# Reading the GrdX surface with a helical minibinder

Let us begin with an aspartate, a charged residue set among the isoleucines and phenylalanine of one helical face. It belongs to our target, the GrdX protein from Bacillota, and the design facing it was a 75-residue minibinder. Every structure and binding outcome here was computed rather than measured.

Our target: MIITNNEKVYDKYKDKTNIIFVQGGFKDVLVKTRDKIHEGHELLTHPLSSSVKPNETPFKSVMISDDKRSLNLDSLYIIENSIMTYDNFSKHKFGMMTDQITEDFKLIDLTVLESALNI

Our starting design: SKREKLIQELEIIEKQIIETLNLIIKMRKKIYKKKKEGNEDEAKAYEKILKIAERQLIRQKVTFREIMEELEEIQ

This is the structural model for those sequences.
Amino acid sequence: MIITNNEKVYDKYKDKTNIIFVQGGFKDVLVKTRDKIHEGHELLTHPLSSSVKPNETPFKSVMISDDKRSLNLDSLYIIENSIMTYDNFSKHKFGMMTDQITEDFKLIDLTVLESALNI
Amino acid sequence: SKREKLIQELEIIEKQIIETLNLIIKMRKKIYKKKKEGNEDEAKAYEKILKIAERQLIRQKVTFREIMEELEEIQ
Repeated sequence: MIITNNEKVYDKYKDKTNIIFVQGGFKDVLVKTRDKIHEGHELLTHPLSSSVKPNETPFKSVMISDDKRSLNLDSLYIIENSIMTYDNFSKHKFGMMTDQITEDFKLIDLTVLESALNI
Repeated sequence: SKREKLIQELEIIEKQIIETLNLIIKMRKKIYKKKKEGNEDEAKAYEKILKIAERQLIRQKVTFREIMEELEEIQ
């Protein structure tokens, strides 16, 4: 399943996979992902792509397993470190956000997700 | 077969590379236009998208090389 605050990801994949659409920002996606890891889901993509710094974009998409199992400690470690890293960057203000700039940020997030999944 | 799957993955990564290159070109044009208009704040926003896309292209090129190397190993 995909956890995302990005409408382009939601619209493209809503009929292809389970999606949780998060009303909020980048960190809200990370926190929802952590909640799902505690429920027994595991990470299938890294919450912080090496291509993206947390303060560069308001959009985030993460893929997790559909299946629930026992708590995956590797996933928990990764998501907690990702949230900590986000908090270290969180004081940065995004620049000008026109409708077209917002759409282009949504587009690059979709591209990053698809590359991580090789789709 | 494993070979067929690797060829399919190679086709996917090639499409992704082309898409990322097209995005990079588009962002460079937008940055140039916004700077000529004196719109530095919008230019800076597009520069952030460009940086993400440039890093993404580097990652995609590494993935491409890894798939090619794996394909060569099974021949």

That aspartate is Asp104, and binder helices 1 and 2 both reached it. Each trial made one change to the best design so far, which I will call the parent.

## Trial 1: Ala45Tyr

Ala45, on binder helix 2, rested against the target's Ile101. Within the binder, the Ala45Tyr change sharply decreased predicted affinity. No reliable pose emerged, so I can only infer that the space was too tight for a ring.

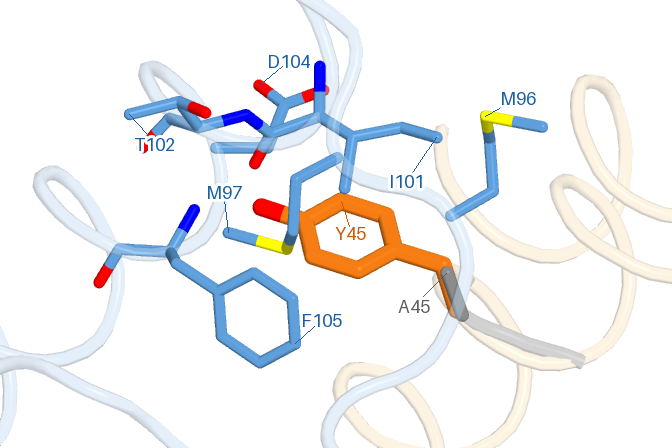
Ala45Tyr overlaid on the parent's pose near target Ile101 and Phe105, with the old side chain gray, the new one orange and target residues blue. The close-ups each come from a single predicted structure, whose polar contacts are dashed; only those that persist from model to model count as bonds in the text.

## Trial 2: Tyr46Phe

Next door, the binder's Tyr46 lay against target Ile101 and Asp104. As a result of Tyr46Phe, much of the predicted affinity was lost. The binder could not be placed with confidence. Only a hydroxyl had gone, which suggested that a polar tip mattered beside the aspartate.

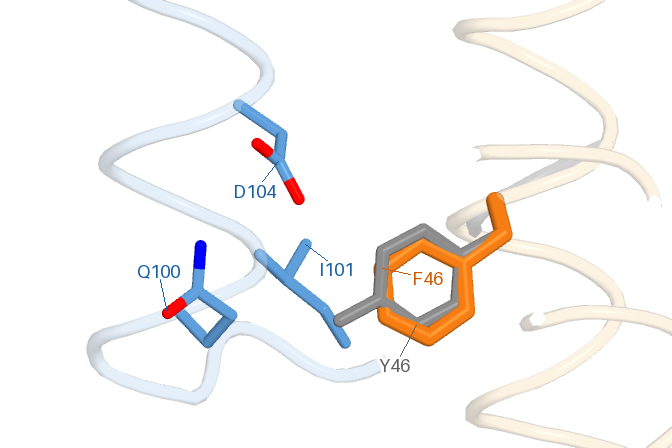
Tyr46Phe overlaid on the parent's pose, with target Gln100, Ile101 and Asp104.

## Trial 3: Glu42Arg

Glu42, also on binder helix 2, touched target Met96, Thr98 and Ile101. Against the target, the Glu42Arg form was predicted to perform far worse than the parent. Arginine kept Thr98 and Ile101 but lost Met96. Either its longer shape or its reversed charge could have been responsible.

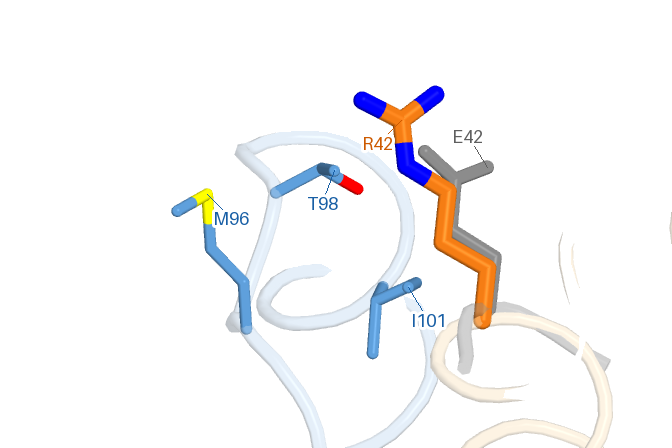
Glu42Arg beside target Met96, Thr98 and Ile101.

## Trial 4: Glu9Arg

Over on binder helix 1, Glu9 only grazed the target's Asn118. The Glu9Arg change did not appreciably alter predicted affinity. Arginine found no lasting partner, so this position probably lay too far out to matter. The parent stayed.

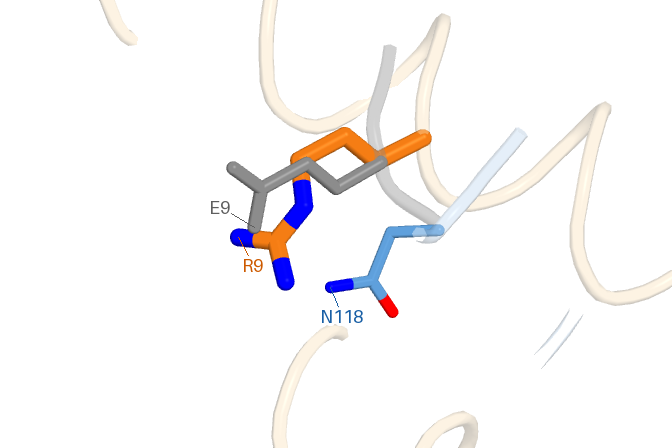
Glu9Arg with target Asn118.

## Trial 5: Glu42Lys

Now back to the binder's Glu42 and its target neighbours Met96, Thr98 and Ile101. With Glu42Lys, a great deal of computed affinity was lost. There was no dependable pose to inspect, but lysine, like arginine, may have lacked the charge or shape this spot needed.

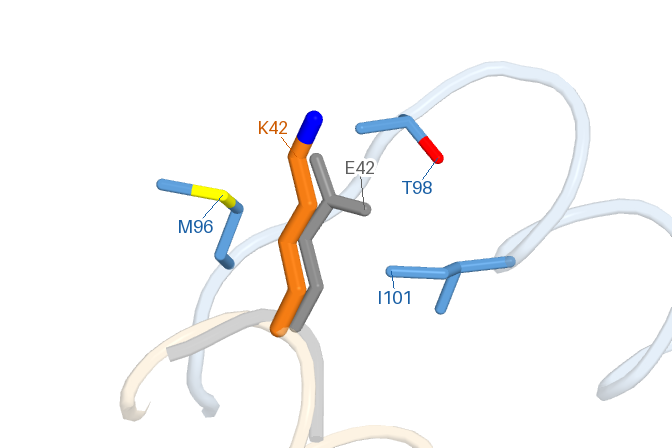
Glu42Lys with target Met96, Thr98 and Ile101.

## Trial 6: Gln16Arg

Gln16, on binder helix 1, hydrogen-bonded to the target backbone at Glu114 and Ile119, and both touched and hydrogen-bonded to Ser115. The Gln16Arg form was predicted to perform on a par with the parent, and was not kept. Arginine retained the Ile119 bond and made a salt bridge with Glu114, but gave up the other hydrogen bonds and approached the target's positive Lys12. Gains and costs plausibly cancelled.

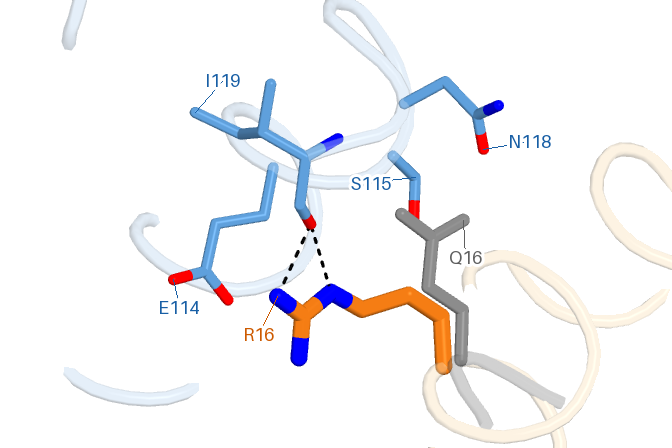
Gln16Arg among target Glu114, Ser115, Asn118 and Ile119.

## Trial 7: Ile52Thr

Ile52, on binder helix 2, leaned on target Glu56 and Ile108. The Ile52Thr change greatly decreased modelled affinity. The pose became uncertain, perhaps because the smaller, more polar threonine could not span the gap between the target's loop and helix.

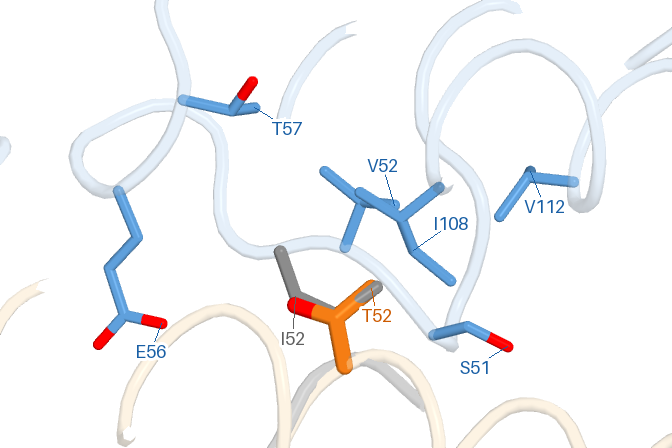
Ile52Thr with target Glu56, Thr57, Ile108 and Val112.

## Trial 8: Glu42Leu

Here a hydrophobic side chain replaced the binder's Glu42, which lay against target Met96, Thr98 and Ile101. As a result of Glu42Leu, predicted affinity fell steeply. No trustworthy pose was found. Apparently, having greasy neighbours did not make leucine a substitute for glutamate.

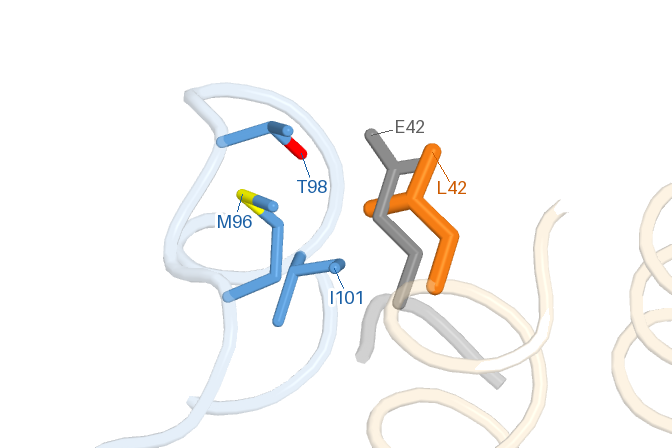
Glu42Leu with target Met96, Thr98 and Ile101.

## Trial 9: Glu42Val

At that same target patch, the binder's Glu42 became a short, branched valine. The Glu42Val form was predicted to perform worse than the parent, though the drop was milder than with arginine, lysine or leucine. Valine held Met96 and Ile101 but lost Thr98. Every replacement had removed the carboxylate, a possible common cost, but the contacts did not explain why valine suffered least.

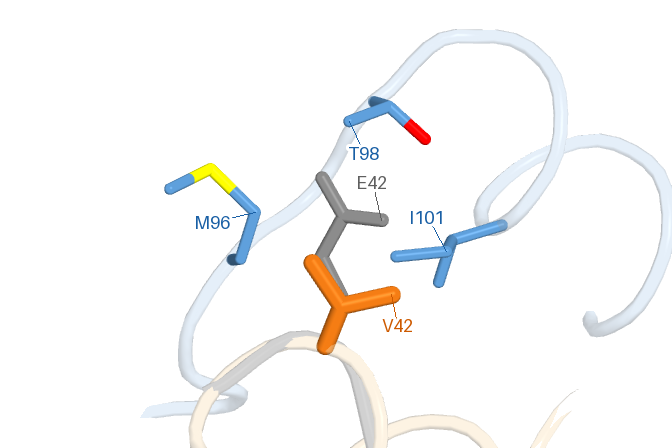
Glu42Val beside target Met96, Thr98 and Ile101.

## Trial 10: Ile49Val

Ile49, on binder helix 2, nestled among target Asp104, Phe105 and Ile108. The Ile49Val change strongly decreased predicted affinity. Yet valine touched the same residues, and the binder's Lys48 gained contact with Phe105. Looser packing was possible, but the contacts did not account for so large a loss.

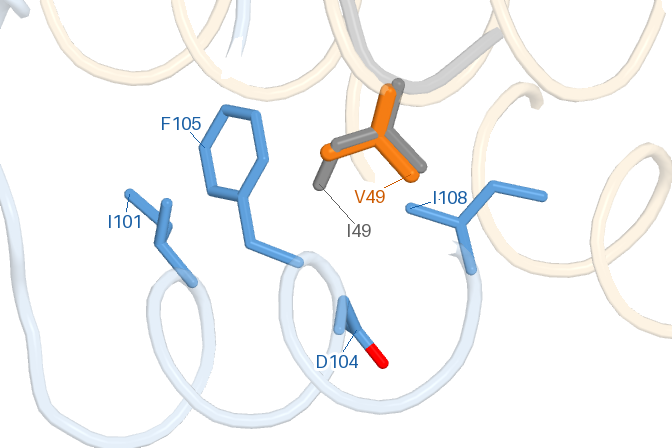
Ile49Val among target Ile101, Asp104, Phe105 and Ile108.

## Trial 11: Thr20Asn

Thr20, on binder helix 1, just brushed the target's Thr111. With Thr20Asn, predicted affinity was neither clearly gained nor lost, and the parent stayed. Asparagine brushed target Ile108 instead, and some contacts shifted elsewhere. Neither side chain seemed engaged enough to contribute much.

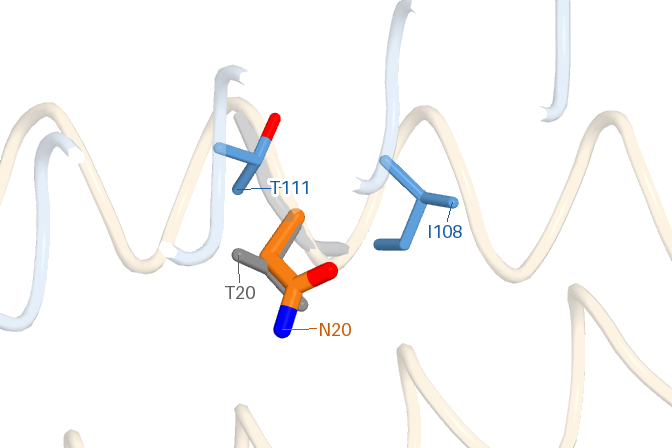
Thr20Asn near target Ile108 and Thr111.

## Trial 12: Ile49Ala

Consider again the binder's Ile49, against target Asp104, Phe105 and Ile108. The Ile49Ala form performed worse than the parent in the predictions. Alanine reached only Phe105. Meanwhile, binder Leu23 traded target Ile108 for Leu107 and Thr111, and binder Tyr46 gained a hydrogen bond to Asp104. Those adjustments may explain why alanine cost less than valine, although neither matched isoleucine.

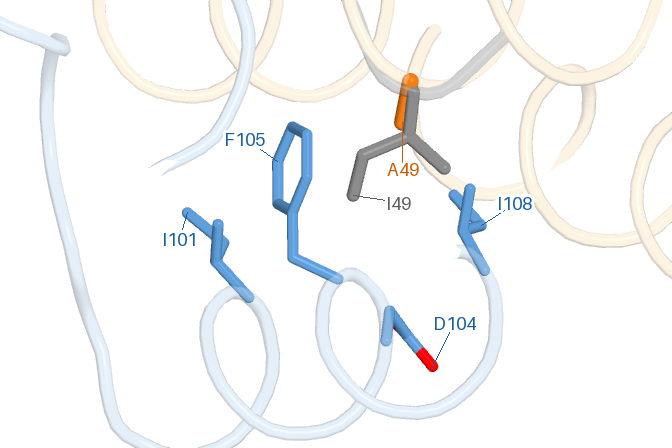
Ile49Ala among target Ile101, Asp104, Phe105 and Ile108.

## Trial 13: Lys30Gln

Lys30, on binder helix 1, formed a salt bridge with our target aspartate, Asp104. The Lys30Gln change markedly decreased computed affinity. The binder had no well-defined placement, and the likely reason was that neutral glutamine could not supply the opposing charge.

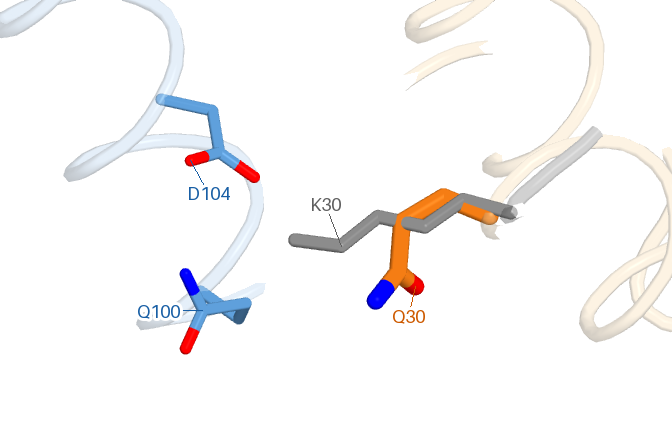
Lys30Gln overlaid on the parent's pose, with target Gln100 and Asp104.

## Trial 14: Glu9Ala

The binder's Glu9, you will recall, scarcely met target Asn118. As a result of Glu9Ala, predicted affinity was essentially neither gained nor lost. Alanine made the same glancing contact, again suggesting a peripheral position. The starting design remained the parent.

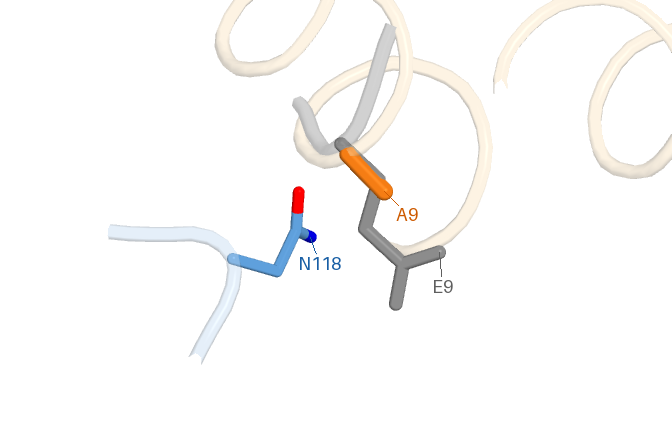
Glu9Ala near target Asn118.

## Trial 15: Gln56Leu

Gln56, on binder helix 2, hydrogen-bonded to target Ser51 and Ser115 and pressed against Ser51 and Val112. Against the target, the Gln56Leu form was predicted to perform far better than the parent, and it became the new parent.

Leucine gave up those hydrogen bonds and settled against Thr111 and Val112. Elsewhere, binder Lys48 gained a hydrogen bond to the backbone of target Lys93, binder Ile52 reached target Thr57, and binder Gln16 lost its bond to Ser115. My reading is that this spot preferred hydrophobic packing. A buried amide must shed its water, and its hydrogen bonds do not always repay that cost.

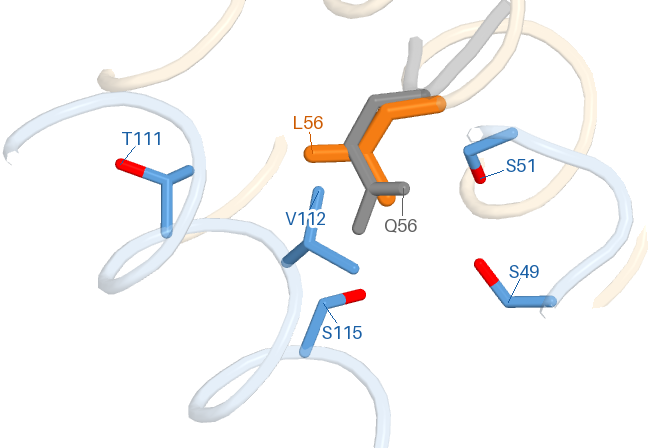
Gln56Leu among target Ser51, Thr111, Val112 and Ser115.

## Trial 16: Tyr46Phe

With Leu56 in place, the binder's Tyr46 still rested on target Ile101 and Asp104. The Tyr46Phe change sharply decreased predicted affinity here too. Again no reliable pose emerged, so the new leucine apparently could not make up for the missing hydroxyl.

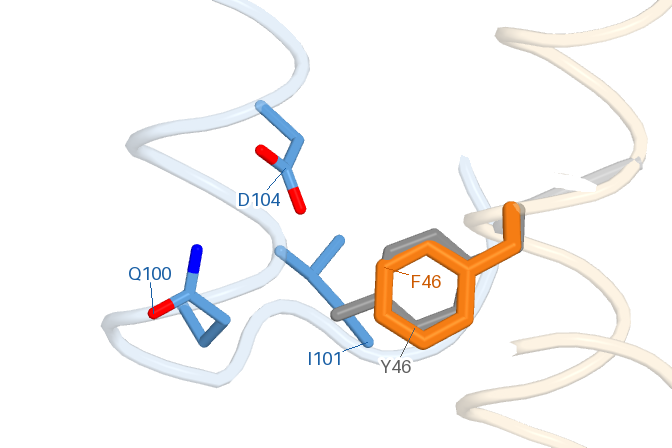
Tyr46Phe overlaid on the parent's pose, near target Gln100, Ile101 and Asp104.

## Trial 17: Lys30Arg

The binder's Lys30 was still paired with target Asp104. As a result of Lys30Arg, predicted affinity was gained, and the change was carried forward alongside Leu56. Arginine preserved the salt bridge and also lay against target Gln100. Its broad, flat guanidinium group probably added packing while keeping the charge that glutamine had lacked.

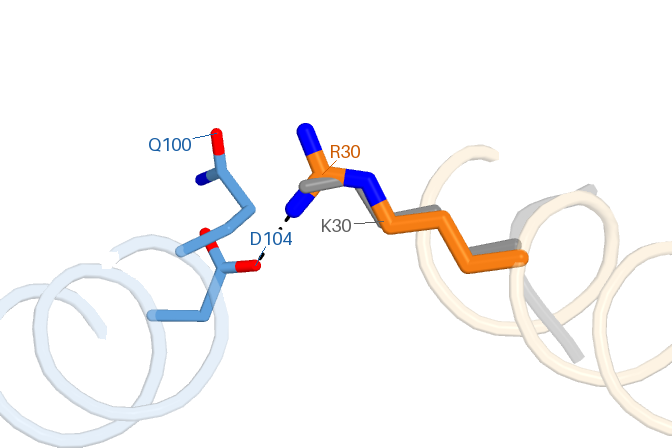
Lys30Arg beside target Gln100 and Asp104.

## Trial 18: Ala45Tyr

In the parent carrying Arg30 and Leu56, Ala45 sat against target Ile101. The Ala45Tyr form was predicted to perform far worse than that parent. The pose shifted, and tyrosine met target Leu107 instead. Binder Gln16, Met27 and Glu42 lost their packing with target Ser115, Asp104 and Met96, respectively. This fitted the idea of a ring too bulky for alanine's place.

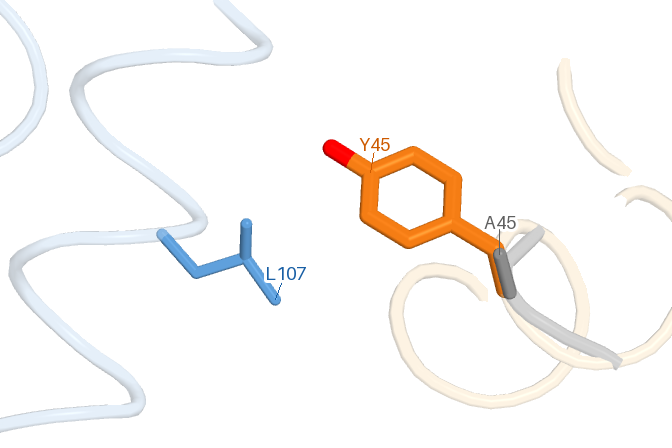
Ala45Tyr near target Leu107, with the parent overlaid on the new pose.

## Trial 19: Tyr46Phe

In that same parent, Tyr46 contacted target Ile101 and Asp104. The Tyr46Phe change decreased predicted affinity, though less severely than before. Phenylalanine touched Gln100 and Ile101 but no longer Asp104. Binder Lys48 lost its packing with target Glu56 and Phe105, and binder Glu19 came close to the target's like-charged Glu114. The hydroxyl may have helped hold the ring beside the aspartate.

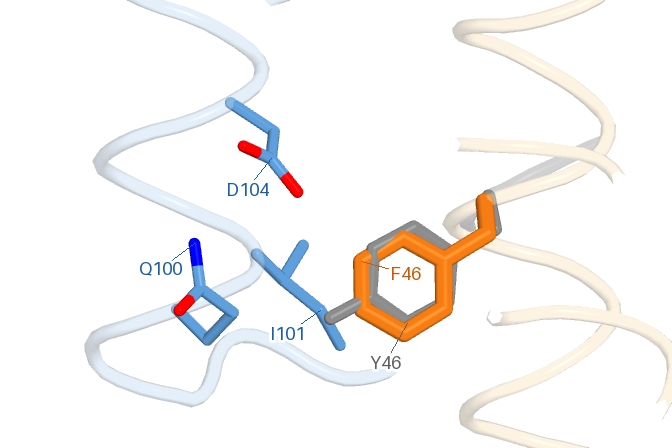
Tyr46Phe beside target Gln100, Ile101 and Asp104.

## The design with Gln56Leu and Lys30Arg

So where did we end up? The best design carried Gln56Leu and Lys30Arg. Its interface was modelled with confidence, and it was predicted to bind far better than the starting design.

Our final design: SKREKLIQELEIIEKQIIETLNLIIKMRKRIYKKKKEGNEDEAKAYEKILKIAERLLIRQKVTFREIMEELEEIQ

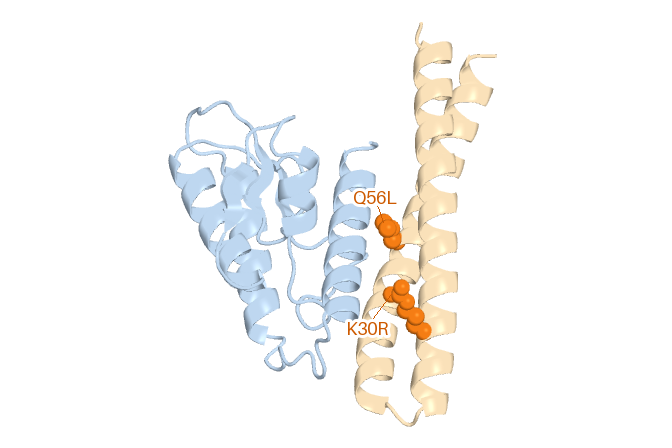
The whole final complex, with the target pale blue, the binder pale orange and the changed side chains, Arg30 and Leu56, as orange spheres.

What, then, did GrdX want from a binder? Around its Asp104, the predictions favored a positive charge at binder position 30, with arginine ahead of lysine, and tyrosine over phenylalanine at 46 in every parent tested. Beside its Ile101, they favored a small alanine at binder position 45, and glutamate at 42 over each positive or hydrophobic replacement tried. Along its Phe105, Ile108 and Val112, they favored a hydrophobic ridge on the binder, made of Ile49, Ile52 and Leu56.

The changes tried at binder positions 9, 16 and 20 made little difference. The things to avoid, on these predictions, were a bulky ring at 45, shorter side chains at 49 or 52, and removal of the positive charge at 30, the carboxylate at 42 or the hydroxyl at 46.